# Reading the interface of a minibinder against a bacterial HU protein

The starting design was a helical minibinder of 84 residues, directed against a bacterial DNA-binding protein of the HU family.

Target sequence: MSKVHALKKEGRFSFADLGTFSVTERAARKGRNPATGEPIKIKASKSVRFKPAPALKEQIAKVKLKK

Starting binder sequence: SQEAEVRRLSRELLRRIDATRRRTRRRLNAGEGSADDNETEIALLEEARAVHDKYMAQLRGYPAAQLKVIRSLMQLVEMIEAAQ

Backbone model:
Amino acid sequence: MSKVHALKKEGRFSFADLGTFSVTERAARKGRNPATGEPIKIKASKSVRFKPAPALKEQIAKVKLKK
Amino acid sequence: SQEAEVRRLSRELLRRIDATRRRTRRRLNAGEGSADDNETEIALLEEARAVHDKYMAQLRGYPAAQLKVIRSLMQLVEMIEAAQ
Repeated sequence: MSKVHALKKEGRFSFADLGTFSVTERAARKGRNPATGEPIKIKASKSVRFKPAPALKEQIAKVKLKK
Repeated sequence: SQEAEVRRLSRELLRRIDATRRRTRRRLNAGEGSADDNETEIALLEEARAVHDKYMAQLRGYPAAQLKVIRSLMQLVEMIEAAQ
């Protein structure tokens, strides 16, 4: 079973040395057409969020300390 | 050099992300496969690009660390390609 399949089924999957990708839903909301000012509905959508693994965060911290 | 390899693999990764995203979008628009799955794959590829850009900047000057990120993201893209 692919990690893409797991993301679709479980809403997340992880790479040990990179981090975790998770599905997030953005709720439908109201907006305005910037060209006309008319109200419009913005559909619910999906996005994917990334959370870095501890190993990657530690690497970034070491870089910041040496800069 | 590792810096040259970073540039080469980064370009290849971004090219494959973009090609796979366009392919998945065409499938979504044509009603092929699951719309929910295709939307999720597109969102995953967009986040992979964002992850690449963020960490290439944060790891500037550390090409070995940059390569690790790129190779992991390449594995992700390869898995999406194989599932299509």

All structures and outcomes here were predicted by computer, and none was tested in the laboratory.

The binder met the target through its second and third helices. Helix 2 lay along the target's strand from Lys46 to Phe50 and continued to the helix bearing Leu56 and Ile60. Helix 3 covered the target's Phe13, Phe15, Leu18 and Phe21. Around this hydrophobic center, the binder's Asp36 formed a salt bridge with target Lys46, and its Asp37 and Glu41 with target Lys8.

Each design below was built on the best sequence so far, called the parent sequence, and compared with it. Substitutions always refer to the binder.

## 1. R60T

When introduced into this binder, R60T had no predicted effect on binding. Arg60, in the loop after helix 2, had only grazed the target's Lys67, and threonine made no lasting contact. The position seemed to contribute little, and the parent sequence was kept.

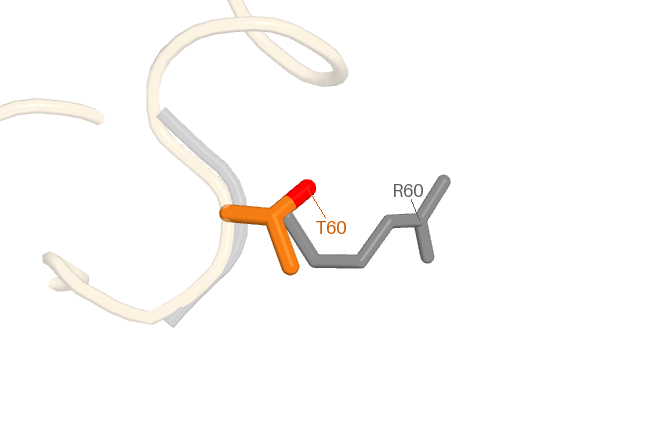
Close-up of R60T, with no target residue near enough to draw; close-ups show the old side chain in gray, the new one in orange and target residues in blue. Dashes in these pictures mark polar contacts in a single prediction; the text follows the consensus of the predictions, so the two can differ.

## 2. L44F

According to the prediction, the L44F variant bound about as well as the parent sequence. Leu44, on helix 2, sat among the target's Leu7, Phe13, Phe21 and Val48. Phenylalanine reached target Val23 but gave up Phe13, and nearby contacts shifted. The ring apparently traded one hydrophobic contact for another, and it was not retained.

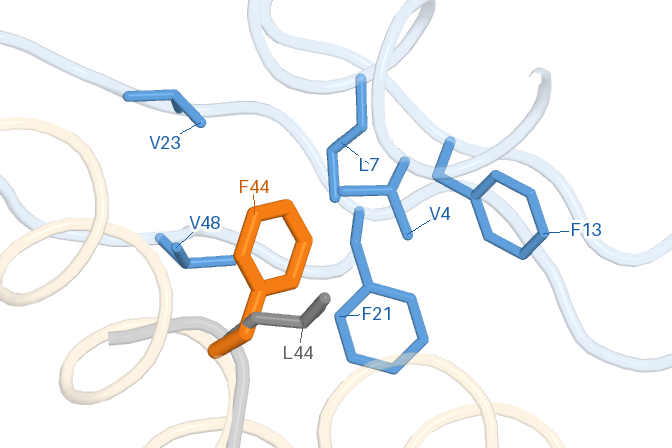
L44F with target Leu7, Phe13, Phe21, Val23 and Val48.

## 3. L59V

Binding was modelled for L59V, which neither helped nor hurt. Leu59, late in helix 2, rested against the target's Ile60. Valine kept that contact and added target Val63, so a smaller hydrophobic side chain seemed sufficient. The parent sequence stood.

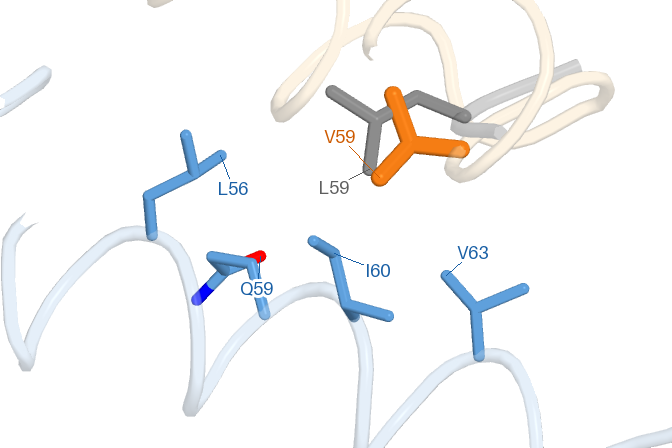
L59V with target Leu56, Gln59, Ile60 and Val63.

## 4. L76M

L76M was predicted to be neutral for binding. On helix 3, methionine touched the target's Phe13, Phe15 and Phe21, just as leucine had. A flexible side chain of similar size suited this aromatic cluster without improving on leucine, so it was not adopted.

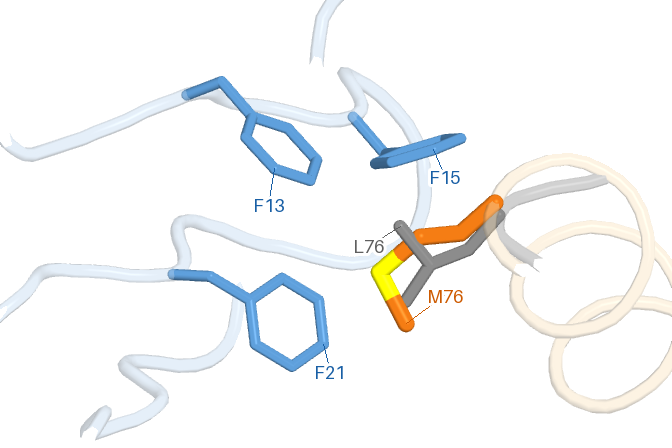
L76M with target Phe13, Phe15 and Phe21.

## 5. A43E

The sequence containing A43E bound with essentially unchanged tightness in the model. Ala43, on helix 2, faced the target's Ser47 and Val48. Glutamate also reached target Lys46, but formed no salt bridge despite their opposite charges. Alanine stayed.

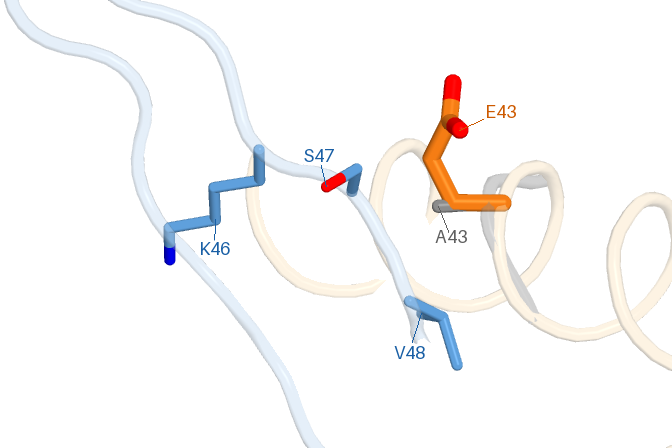
A43E with target Lys46, Ser47 and Val48.

## 6. D36E+A65S+Q75L

In silico, D36E+A65S+Q75L left the expected affinity about the same. On helix 2, Glu36 preserved the salt bridge to the target's Lys46. On helix 3, Ser65 touched target Gln59 more lightly than alanine had, while Leu75 settled against target Phe15, which glutamine had only brushed. Small gains and losses may have cancelled, and none of these substitutions was kept.

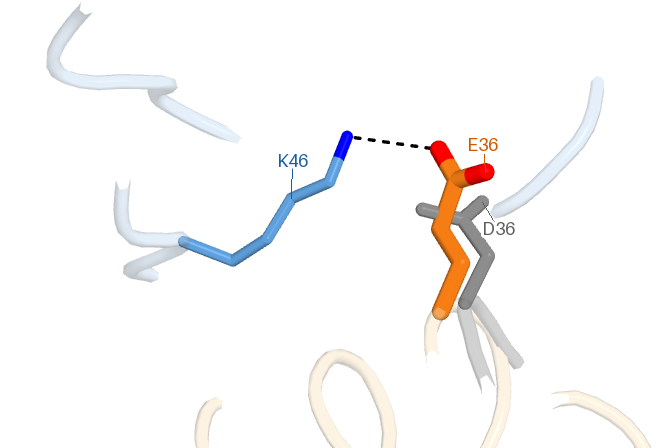
D36E with target Lys46.

## 7. L76I

When introduced into this binder, L76I improved predicted binding. Isoleucine contacted the same target residues as leucine, Phe13, Phe15 and Phe21, and the binder's Leu73 lost its contact with target Leu18. These contacts did not explain the gain. Since methionine had been neutral, isoleucine's branch near the backbone may have fitted the rings better. This design became the parent sequence.

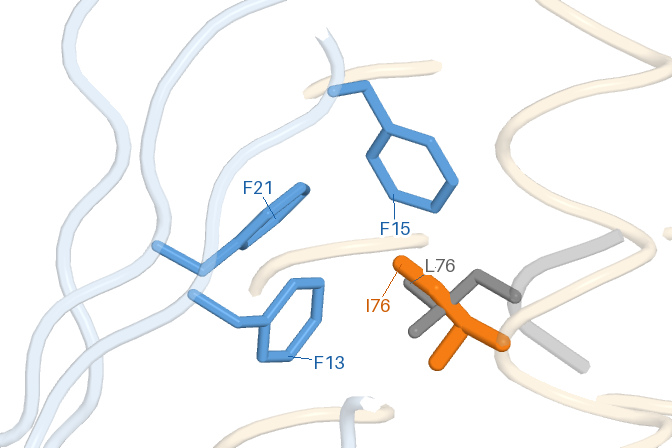
L76I with target Phe13, Phe15 and Phe21.

## 8. D36M+E47H+A65E

According to the prediction, the D36M+E47H+A65E variant bound far worse than the parent sequence. The model could not place it reliably on the target, so its new contacts were unknown.

In the parent sequence, Asp36 had paired with target Lys46, and Ala65 had touched target Gln59. Glu47, midway along helix 2, had lain against the target's Phe21, Val48, Arg49 and Phe50, with a hydrogen bond to the Phe50 backbone. No single substitution could be blamed, and the design was dropped.

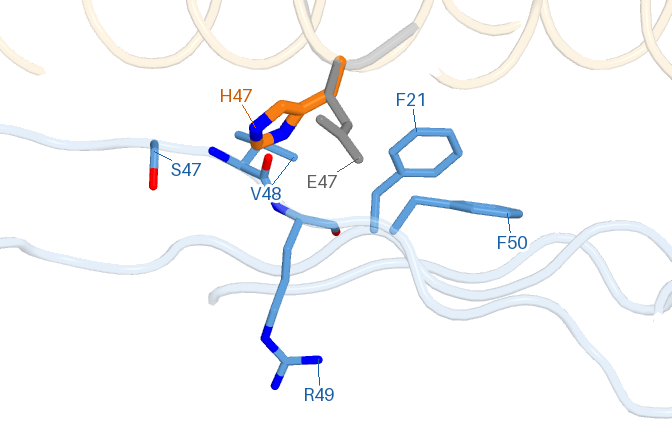
E47H, with the variant laid onto the earlier design's pose, beside target Phe21, Ser47, Val48, Arg49 and Phe50.

## 9. Q58Y+Y62F+I80Y

Binding was modelled for Q58Y+Y62F+I80Y, which hurt it. Tyr58 on helix 2 and Tyr80 on helix 3 kept their predecessors' target partners, Ile60 and Val4 respectively. In the loop, Phe62 held target Val63 but lost Lys66, which tyrosine had touched. The binder's Glu41 also lost its salt bridge to target Lys8. The added rings thus found no new partners while contacts with lysines disappeared, a plausible cause of the decline. The parent sequence was kept.

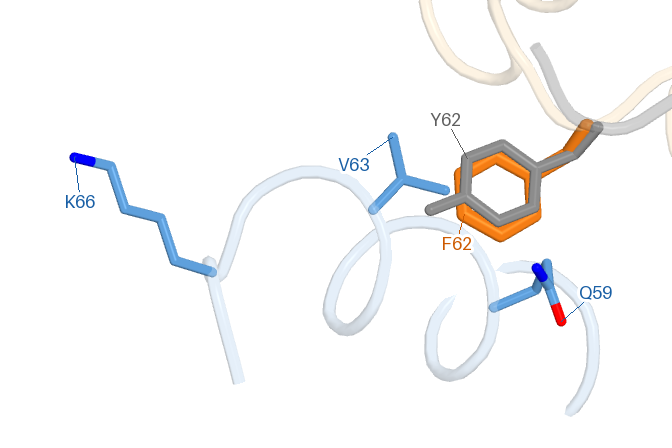
Y62F with target Gln59, Val63 and Lys66.

## 10. A65H

A65H was computed to be neutral for binding. Histidine kept alanine's contact with the target's Gln59 and added a hydrogen bond to it. Such a bond can be worth little if it merely replaces bonds to water. The substitution was not carried forward.

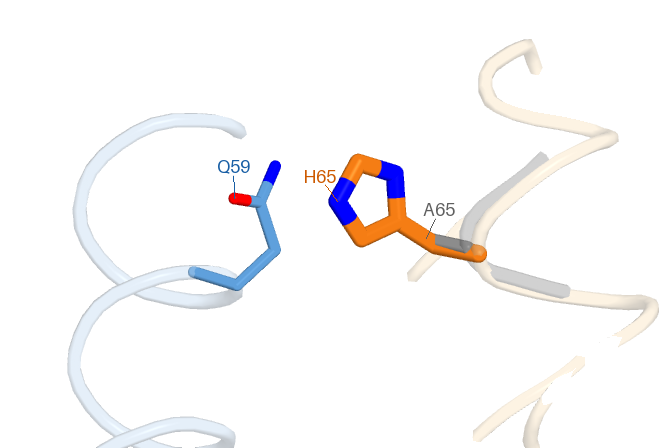
A65H with target Gln59.

## 11. Q58L

The sequence containing Q58L was predicted to bind about as tightly as the parent sequence. Leucine leaned on the target's Ile60, as glutamine had. Greater hydrophobicity brought no evident benefit here, and glutamine stayed.

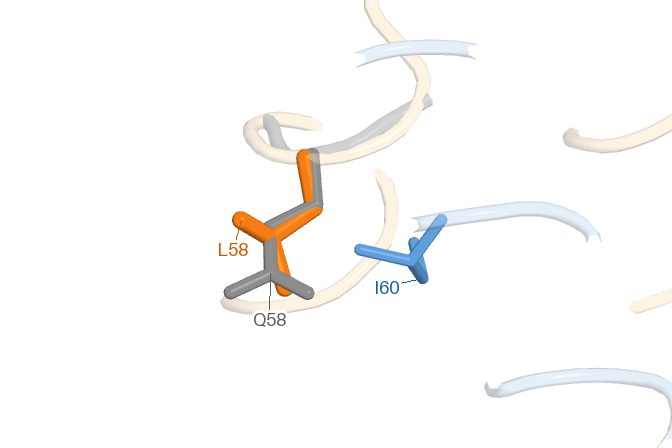
Q58L with target Ile60.

## 12. L44F+E47Q+L59T

In silico, L44F+E47Q+L59T lowered the expected affinity. Phe44 again lost the target's Phe13. Gln47 kept glutamate's neighbors but not its hydrogen bond to the target's Phe50 backbone, and Thr59 only skimmed target Ile60 and Val63. L44F alone had been neutral in the starting design, so suspicion fell on the missing bond and the weaker packing at position 59, though neither was isolated. The design was set aside.

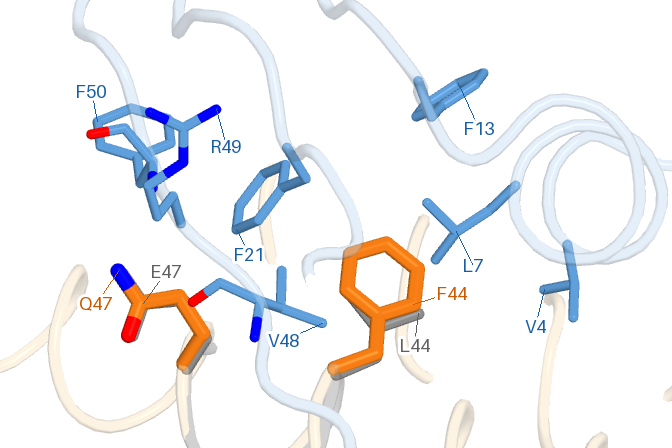
L44F+E47Q with target Leu7, Phe13, Phe21, Val48, Arg49 and Phe50.

## 13. E47D

When introduced into this binder, E47D greatly impaired predicted binding. Aspartate touched only the target's Val48, losing Phe21, Arg49, Phe50 and the backbone hydrogen bond. Charge alone was evidently not enough: the shorter side chain probably left its carboxylate near a hydrophobic surface without a partner. Glutamate stayed.

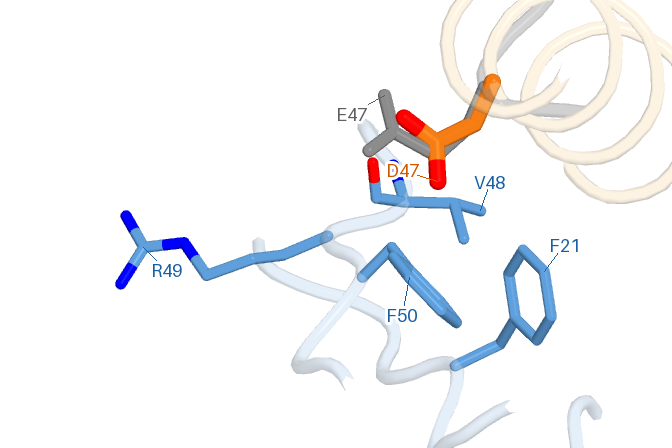
E47D with target Phe21, Val48, Arg49 and Phe50.

## 14. E47P

According to the prediction, the E47P variant bound worse than the parent sequence. Proline likewise touched only target Val48 and made no hydrogen bond to the strand. It also tends to bend helices, which may explain why the binder's Thr40 and Ala43 shifted their contacts toward target Lys46. It was not kept.

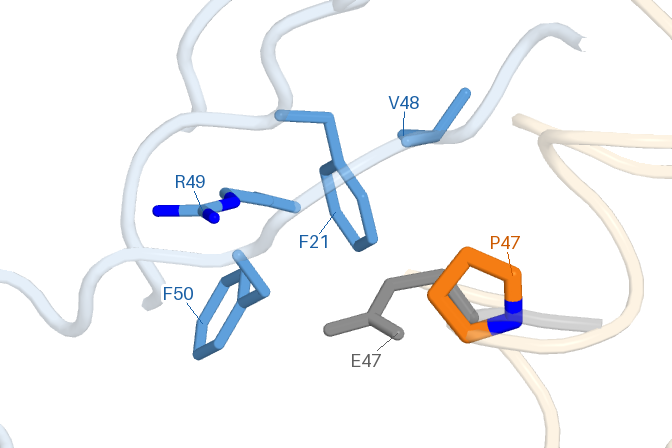
E47P with target Phe21, Val48, Arg49 and Phe50.

## 15. T40I+E47T+Y62E

Binding was modelled for T40I+E47T+Y62E, which helped it. On helix 2, Thr40 had touched only the target's Leu7, whereas isoleucine also reached Lys8, Val23 and Lys46. Thr47 gave up target Arg49 and Phe50 but kept Phe21 and Val48, and hydrogen bonded to the Val48 backbone. Glu62 kept target Val63 and formed a salt bridge with Lys66. Meanwhile the binder's Asp36 lost its salt bridge to target Lys46, and Glu39 bonded to that lysine's backbone.

The credit could not be divided among the substitutions. Still, threonine showed that a short side chain could serve at position 47, perhaps because, unlike aspartate and proline, it both touched target Phe21 and bonded to the strand. This design became the parent sequence.

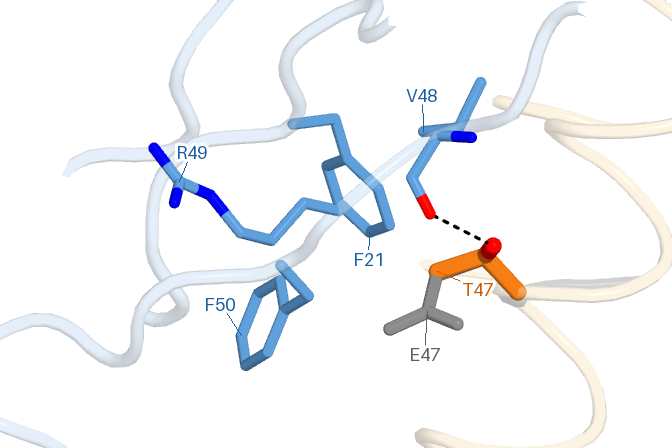
E47T with target Phe21, Val48, Arg49 and Phe50.

## 16. L44Y

L44Y was predicted to be unfavorable for binding. Tyrosine gained target Val23 and a hydrogen bond to the target's Leu7 backbone, but both it and the binder's Ile76 lost target Phe13. Phenylalanine had caused a similar rearrangement without penalty in the starting design, so the cost may have come from burying the hydroxyl, or from a tighter fit in this parent sequence. Leucine stayed.

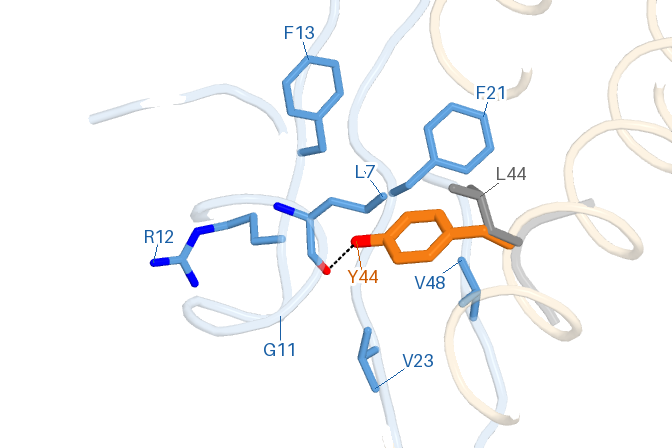
L44Y with target Leu7, Phe13, Phe21, Val23 and Val48.

## 17. I40Y

The sequence containing I40Y bound more loosely in the model. Tyrosine kept the target's Lys8, Val23 and Lys46 but lost Leu7. The binder's Asp36 and Asp37 also lost packing against the target lysines, and Glu39 lost its backbone hydrogen bond. The ring was probably too bulky to let this part of helix 2 sit closely, and isoleucine stayed.

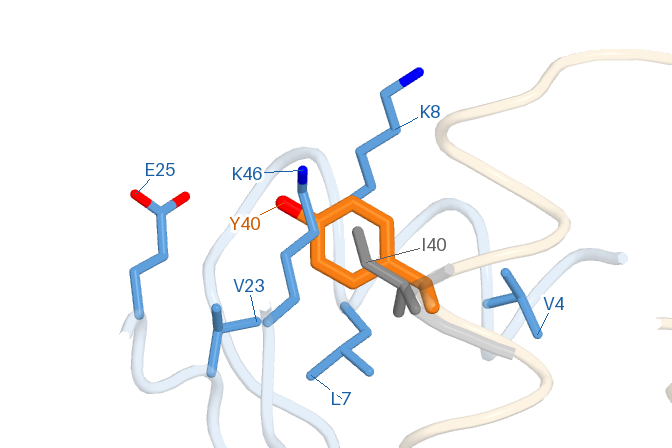
I40Y with target Leu7, Lys8, Val23 and Lys46.

## 18. M79E

In silico, M79E raised the expected affinity. Met79, on helix 3, had rested against the target's Ser2, Lys3 and Val4. Glutamate kept these contacts and added hydrogen bonds to Ser2 and to the backbone of Lys3 and Val4. The first turn of a helix exposes unpaired NH groups and carries a partial positive charge, so the carboxylate probably capped this target helix. The substitution was kept.

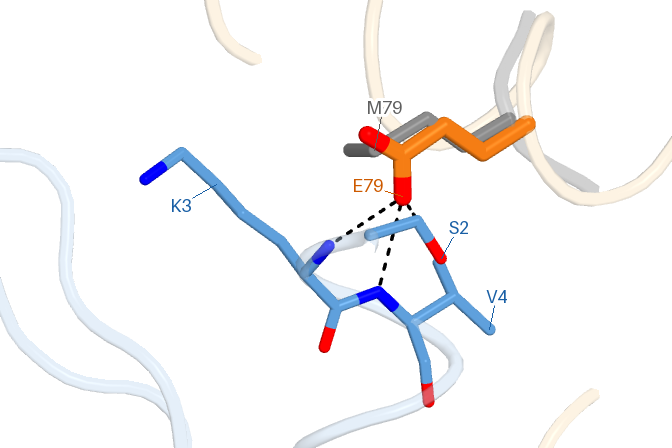
M79E with target Ser2, Lys3 and Val4.

## What this target wants from a binder

The best design carried T40I+E47T+Y62E+L76I+M79E. It was predicted to bind far better than the starting design, with a confidently modelled interface.

Final binder sequence: SQEAEVRRLSRELLRRIDATRRRTRRRLNAGEGSADDNEIEIALLETARAVHDKYMAQLRGEPAAQLKVIRSLMQIVEEIEAAQ

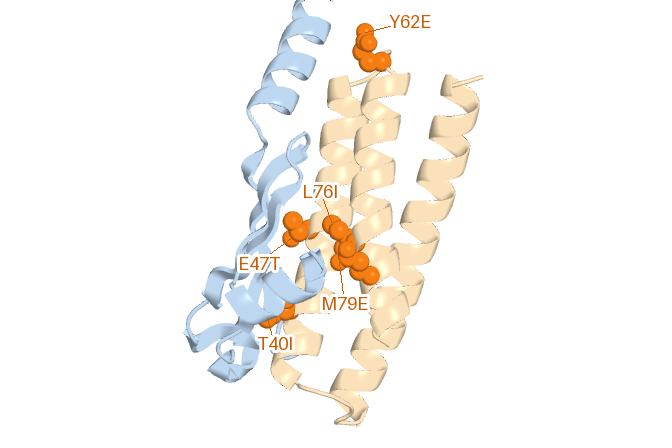
The whole final complex, with the target in pale blue, the binder in pale orange and side chains that differ from the start as orange spheres.

The predictions favored branched aliphatic side chains over the target's hydrophobic center: Ile76 against its Phe13, Phe15 and Phe21, Leu44 among its Leu7, Phe13, Phe21 and Val48, and, as part of a combined change, Ile40 beside its Leu7 and Val23. The binder's Val51 and Tyr55 extended this packing to target Phe50 but were never varied.

Among polar groups, the predictions favored those that met the target's backbone. Glu79 suited the start of the target's first helix, and position 47 did best with threonine or glutamate, which touched target Phe21 while bonding to the strand. At the rim, the binder's Glu41 and Glu62 paired with target Lys8 and Lys66, although their separate value was not established.

The predictions argued against tyrosine at binder positions 40 and 44, and against aspartate or proline at 47. The single substitutions tried at 43, 58, 59, 60 and 65 changed little, so an extra contact or hydrogen bond did not by itself improve predicted binding.